# Reading a minibinder's interface with a DUF3836 protein

The target, a DUF3836 domain-containing protein from Bacteroidaceae: MKAKVSLKKLIVSSLFLTLGVSAFAFQNNDFVYNSKEVNGLKVSQSVYKNNNNLLSNYLEYHFKYDDQQRIVEHEAVCWDENQKTWKKVMCVRYAYDDNQVTTSYYKWSNRKGCYVEVPEKTVTMYLTAR

The starting design, an 84-residue minibinder: MVEVPREFANALIYVQQLLPGIDATDDNLKEATKILVKALKSLGIKDKEKIKSLRKLGKQVIKNMVDDDDFDYDEVFEEELEEE

The predicted pose of the binder on its target:
């Protein structure tokens, strides 16, 4: 059975089946996921709202990697039902340097037409063996 | 600026990929927290201040991804940490 939902946030749910089939059981199938992979790496994931098997656009995530196949960007976009377009929402960028990784958070600014850093969310980790 | 064992840092980065960044269920947030606790337990750290520091970092990372006032990270973390 899927998780409880915050009234301010839509829930993502998924479970089972089979016997599921039960299904019915299932408010649980509120969302359907589809992923695209290139060379074994997930480059996008789409999330659709499921209303009695009628799927509609909701969220999409984009992932980028460096030459060492480490994630360097995770972007989220959301569907604007009124304009029938995808709107950029936020992204996280990863910078690797020797034994350090810095995660930086960005929020899309419609006014500026670009991502603007949210510096108070920056996290720098110095990596140790244990 | 925090010193972080590589296994825990890898778990933090993995959890960020699991969390959608704008909306997540309590089950998603609980699963993310469990992944962090599992990674923390596997390190065998005995320094209580280090454990507290890493727990705090995990909370920060999850909250940076999803702003959910109703999710009690500390409660889930404590429950999972005590589970054997």

The site lies mostly on the target's β-strands, including the stretch from Val123 to Thr128. The binder meets it with a short strand, helices and a loop. All structures and binding changes here are computed, not measured. Each variant mutates the current lead, the best binder so far, and is compared with it.

## The binder's strand and its surroundings

The first variant changes Val2 to Ile and Pro20 to Lys. Val2 makes backbone hydrogen bonds with target Thr124 and Tyr126, while Pro20 rests against target Tyr61. Predicted binding falls sharply. The model finds no reliable placement for the binder, and either mutation could be responsible.

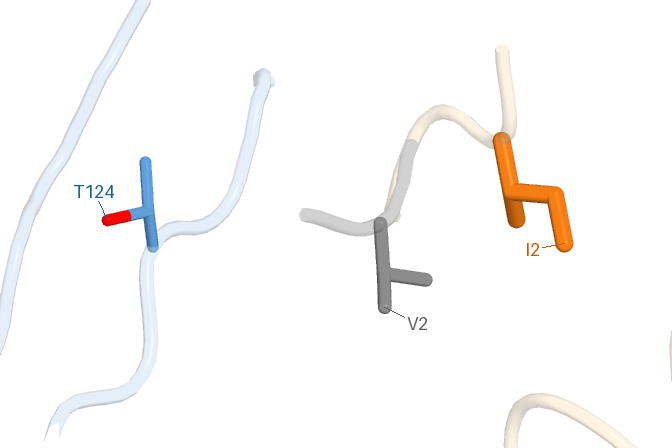
Val2 to Ile near target Thr124, overlaid on the lead's pose, with the old side chain gray, the new one orange and target residues blue. Each close-up shows one of several predicted models, with close polar atoms joined by dashes; the description keeps to bonds found in a majority of the models.

Next comes Leu43 to Arg, where the second helix grazes target Arg130. This leaves the binder about as sticky in the model. Arg43 finds no lasting partner, and the binder moves, rearranging its contacts around target Thr128. Position 43 seems peripheral.

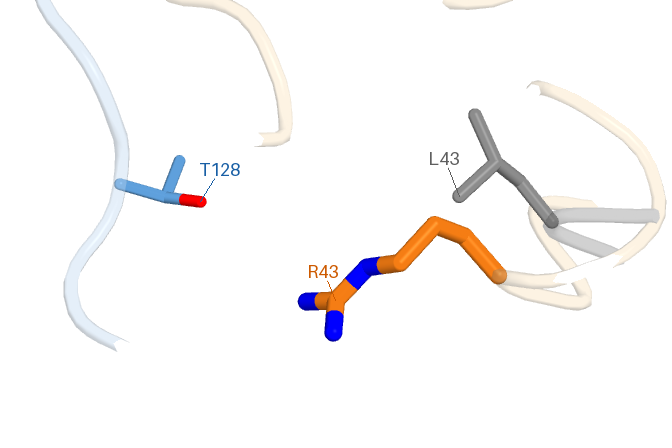
Leu43 to Arg, with target Thr128.

Met1 to Lys changes a residue lying against target Tyr126. Computationally, this appears neutral. Lys1 keeps the contact, probably because its hydrocarbon stem can cover the ring much as methionine does.

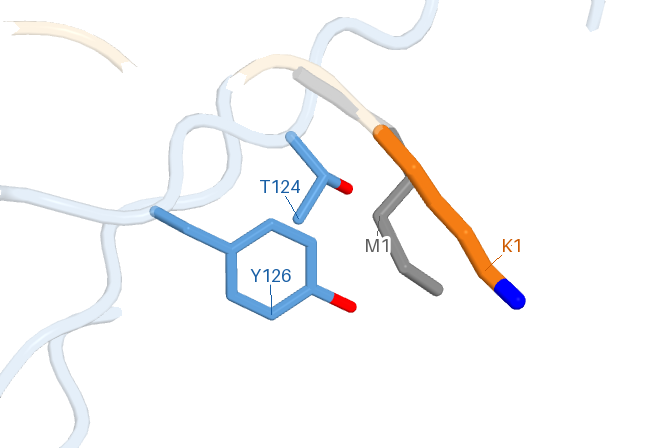
Met1 to Lys, with target Thr124 and Tyr126.

Met65, in the third helix, leans on target Tyr105. When Met65 to Lys is introduced, the predicted complex is much weaker. No dependable pose emerges. Unlike the chain's end, this spot may be too enclosed to accept a charge.

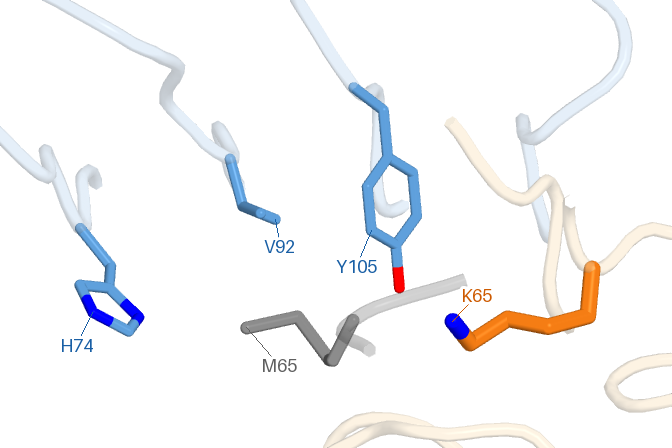
Met65 to Lys overlaid on the lead's pose, with target His74, Val92 and Tyr105.

Val4 to Pro alters a strand residue that touches target Met125 and pairs its backbone with target Tyr126 and Thr128. The predicted advantage goes to the current lead, by a wide margin. The variant cannot be placed with confidence. Proline lacks a backbone NH, so it likely breaks the strand pairing.

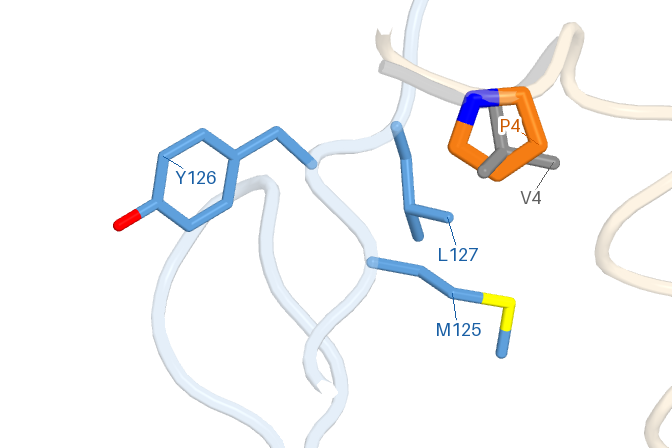
Val4 to Pro overlaid on the lead's pose, with target Met125, Tyr126 and Leu127.

## Along the first helix and its neighbors

Asn10 has no persistent contact with the target. With Asn10 to Gln, the binder is predicted to grip better, and this variant becomes the current lead. Gln10 has no steady partner either, so contacts do not explain the gain. Glutamine's greater preference for helices is one possibility.

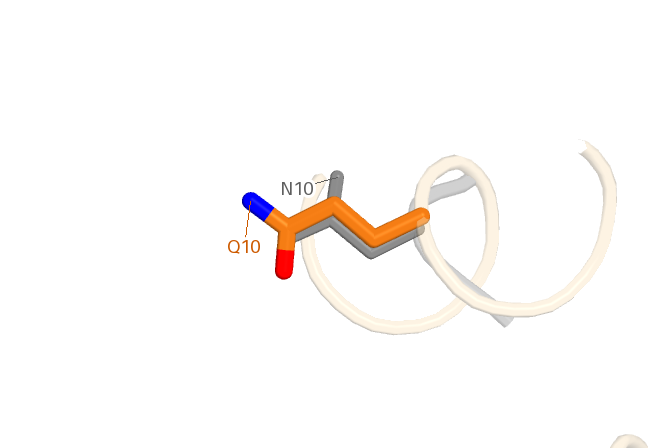
Asn10 to Gln, with no target residue close enough to draw.

Val2 to Ser is paired with Ala9 to Ile. Val2 belongs to the strand pairing, and Ala9 sits against target Met125. Computed binding drops steeply. Ile9 reaches target Leu127 as well, but the binder shifts, Ser2 lets go, and binder Arg6 loses its bonds to target Asn99 and Thr128. Serine may weaken the strand, or isoleucine may wedge the surfaces apart.

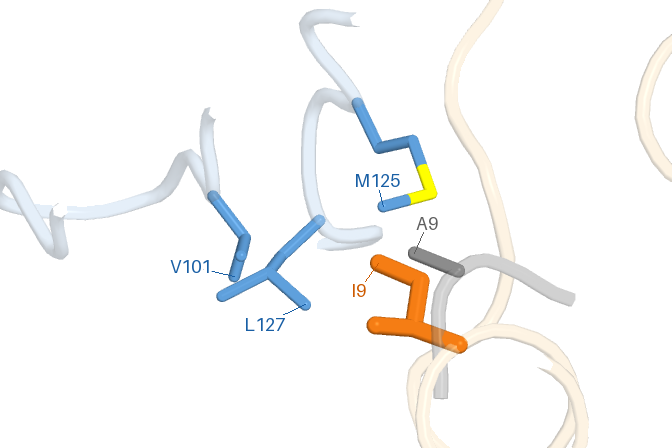
Ala9 to Ile, with target Val101, Met125 and Leu127.

Val4 to Ile enlarges the side chain touching target Met125. It renders the modelled binder far less sticky. Ile4 keeps its contacts, but binder Val2 and Arg6 lose backbone bonds to target Thr124 and Thr128, and binder Ala9 leaves target Met125. Even one extra carbon seems to disturb the surrounding fit.

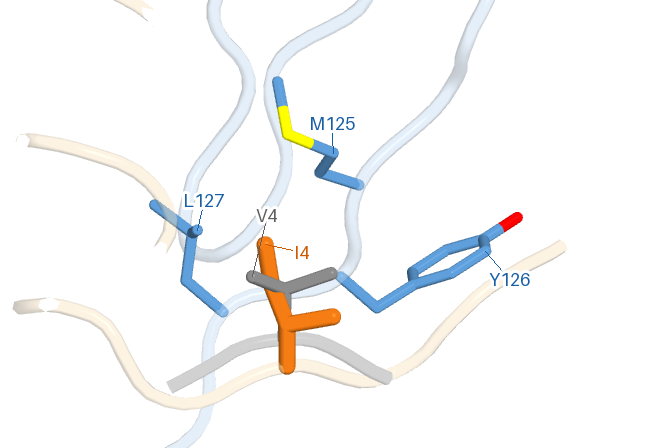
Val4 to Ile, with target Met125, Tyr126 and Leu127.

Arg6 to Trp comes with Asp23 to Val. Arg6 hydrogen-bonds to target Asn99, lies along target Leu127 and pairs with the target Thr128 backbone; Asp23 only brushes target Tyr58 here. In the model, the pair appears to compromise binding. The binder moves, Trp6 adds target Ile11, and Val23 meets target Phe31 and Tyr58. These nonpolar contacts may not repay the lost Asn99 bond, though the mutations cannot be separated.

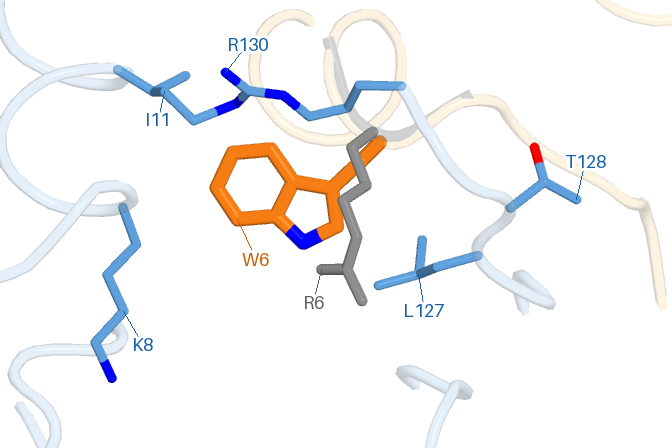
Arg6 to Trp, with the old binder overlaid on the new pose, near target Ile11, Leu127 and Thr128.

Arg6 to Val changes that same residue alone. The predicted complex is weaker. Val6 keeps the backbone pairing and touches target Val5 and Lys9, but loses target Asn99 and Leu127. Both replacements give up the Asn99 bond, suggesting that arginine's long reach and polar tip matter.

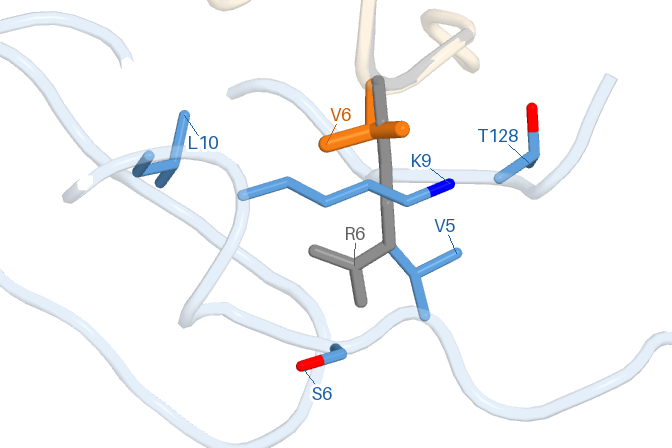
Arg6 to Val, with the old binder overlaid on the new pose, near target Val5, Lys9 and Thr128.

## The helices over the target's strands

Asn64 to Ser shortens a residue that touches target Tyr105 and hydrogen-bonds with target Lys121. The computed comparison favors the current lead. Ser64 still touches both, but its hydrogen bonds are gone, probably because serine cannot match the amide's reach.

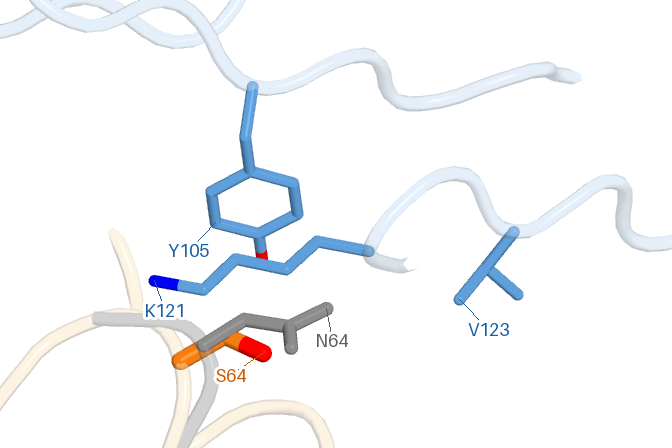
Asn64 to Ser, with target Tyr105, Lys121 and Val123.

Ile13 nestles against target Tyr94. With Ile13 to Tyr, the predicted grip is far worse. The model settles on no convincing complex, and a plausible reason is that the large ring overfills the space.

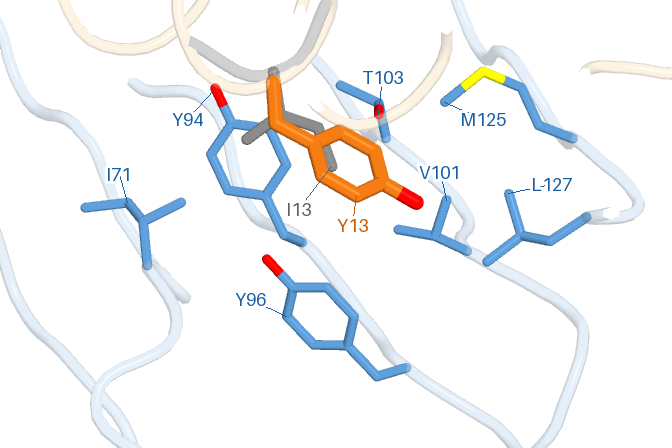
Ile13 to Tyr overlaid on the lead's pose, with target Tyr94, Tyr96, Met125 and Leu127.

## Around the binder's loop

Pro20 to Gly is combined with Asn28 to Ile. Pro20 contacts target Tyr61, while Asn28 has no regular partner. Predicted binding goes up, and both mutations join Gln10 in the current lead. The Gly20 backbone hydrogen-bonds to target His74, replacing a bond from binder Gln16, and Ile28 settles against target Tyr33. A more flexible loop, the new nonpolar contact, or both could account for the gain.

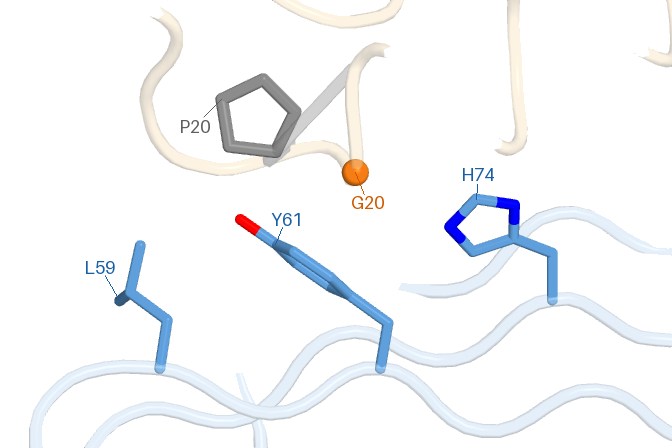
Pro20 to Gly, with target Leu59, Tyr61 and His74.

Tyr14 to Glu accompanies Asp23 to Glu. Tyr14 makes no sustained contact, and Asp23 now hydrogen-bonds to target Tyr58. The modelled binder is no more or less sticky. Glu14 stays free, and Glu23 bonds to target Tyr58 through its backbone, which may substitute for the old bond.

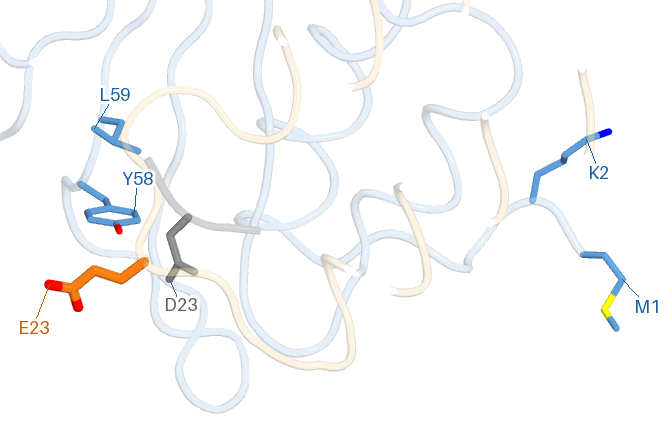
Asp23 to Glu, with target Tyr58 and Leu59.

Pro5 to Ile arrives with Gln16 to Asp. Pro5 touches target Arg130, and Gln16 hydrogen-bonds to target Tyr94 and Tyr105. Together they appear to cut predicted binding severely. Ile5 retains its contact, but Asp16 only skims the surface, and the displaced binder loses contacts at Ala9 and Ile22. A short, charged aspartate probably cannot bridge the tyrosines, although Ile5 may share the blame.

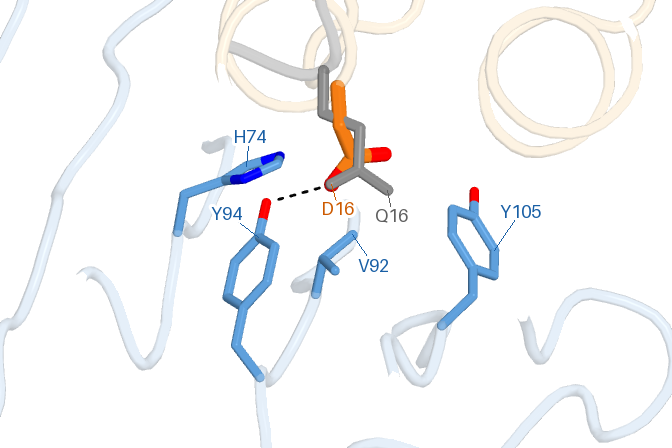
Gln16 to Asp, with target His74, Val92, Tyr94 and Tyr105.

Leu18 to Met alters a first-helix residue without a consistent partner. The predicted complex is about as tight as before. The binder repositions and Met18 meets target Phe26, a contact outside the main site that seems to add little.

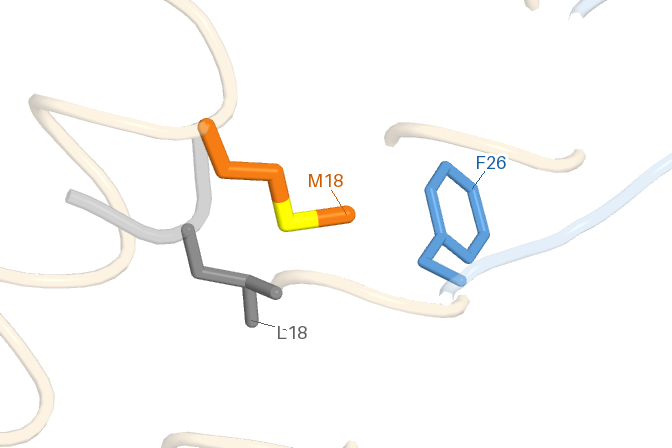
Leu18 to Met, with target Phe26.

Asp23 to Asn removes the charge from the residue bonded to target Tyr58. The computed result is a tie with the current lead. Asn23 preserves the hydrogen bond, so the charge looks dispensable.

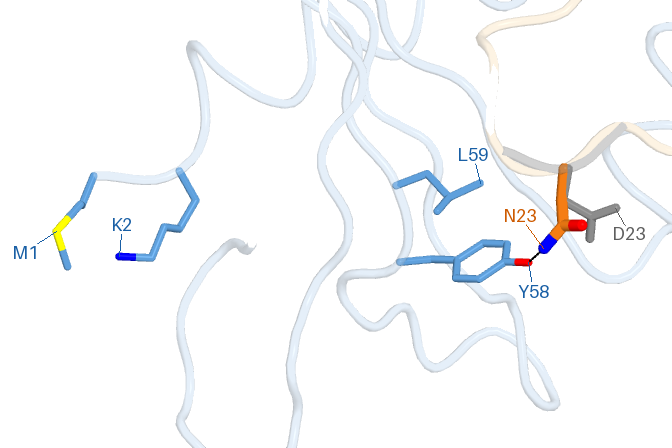
Asp23 to Asn, with target Tyr58 and Leu59.

Gly20 to Thr adds a side chain where the backbone bonds to target His74. The binder is expected to grip worse. Thr20 touches target Tyr61, His74 and Met90, but its backbone bond switches to Tyr61 and the binder shifts. Despite the added contacts, a branched residue may force the loop into a poorer shape.

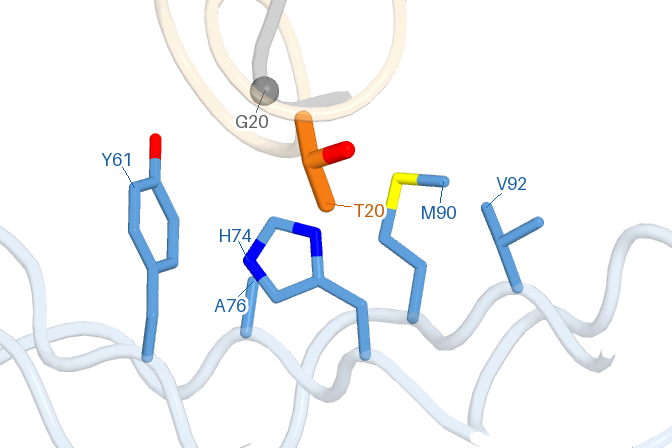
Gly20 to Thr, with target Tyr61, His74 and Met90.

Gln17 to Ile is paired with Ser42 to Ala. Gln17 lies against target Phe63 and Ile71 and hydrogen-bonds to target Tyr65; Ser42 has no stable contact. Predicted binding stays put. The binder adjusts, Ala42 remains free, and Ile17 touches target Phe24, Phe63 and His74, perhaps offsetting the lost bond with nonpolar contact.

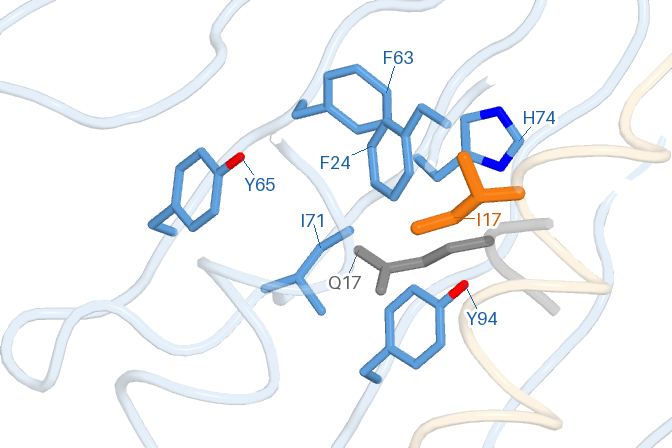
Gln17 to Ile, with target Phe24, Phe63, Tyr65 and His74.

## What this target wants from a binder

The best design carries Asn10 to Gln, Pro20 to Gly and Asn28 to Ile. Its modelled interface is confident, and its predicted binding is far better than at the start.

Its sequence: MVEVPREFAQALIYVQQLLGGIDATDDILKEATKILVKALKSLGIKDKEKIKSLRKLGKQVIKNMVDDDDFDYDEVFEEELEEE

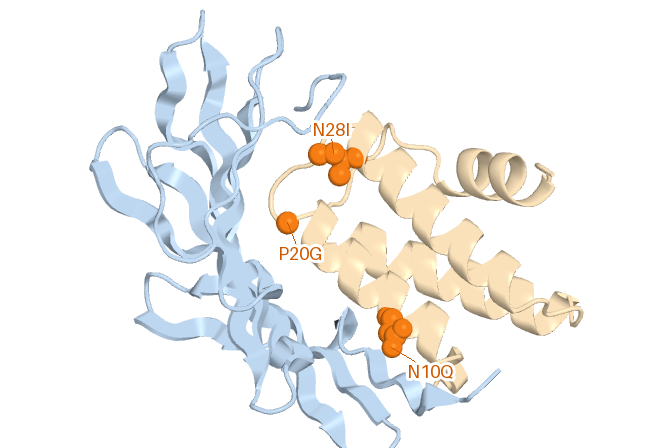
The whole final complex, with the target pale blue, the binder pale orange and side chains that differ from the start as orange spheres.

The predictions favor a binder strand paired with target Thr124 to Thr128, with valine at position 4 beside target Met125. They favor moderate nonpolar side chains at binder Ile13 and Met65, against target Tyr94 and Tyr105. Polar groups need enough reach: binder Arg6 to target Asn99, Asn64 to target Lys121 and, less certainly, Gln16 to both tyrosines.

In the loop, binder Ile22 covers a patch including target Leu59, Tyr61 and Val89, though it is never varied. Gly20 and Ile28 are favored together, and Gln10 helps without a steady contact. Binder positions 1, 18, 23 and 43 accept some change.

The predictions argue against proline or extra bulk at binder position 4, a large ring at 13, lysine at 65, threonine at 20, and shorter side chains at 6 or 64. Added contacts count for little in these models when they disturb the existing fit.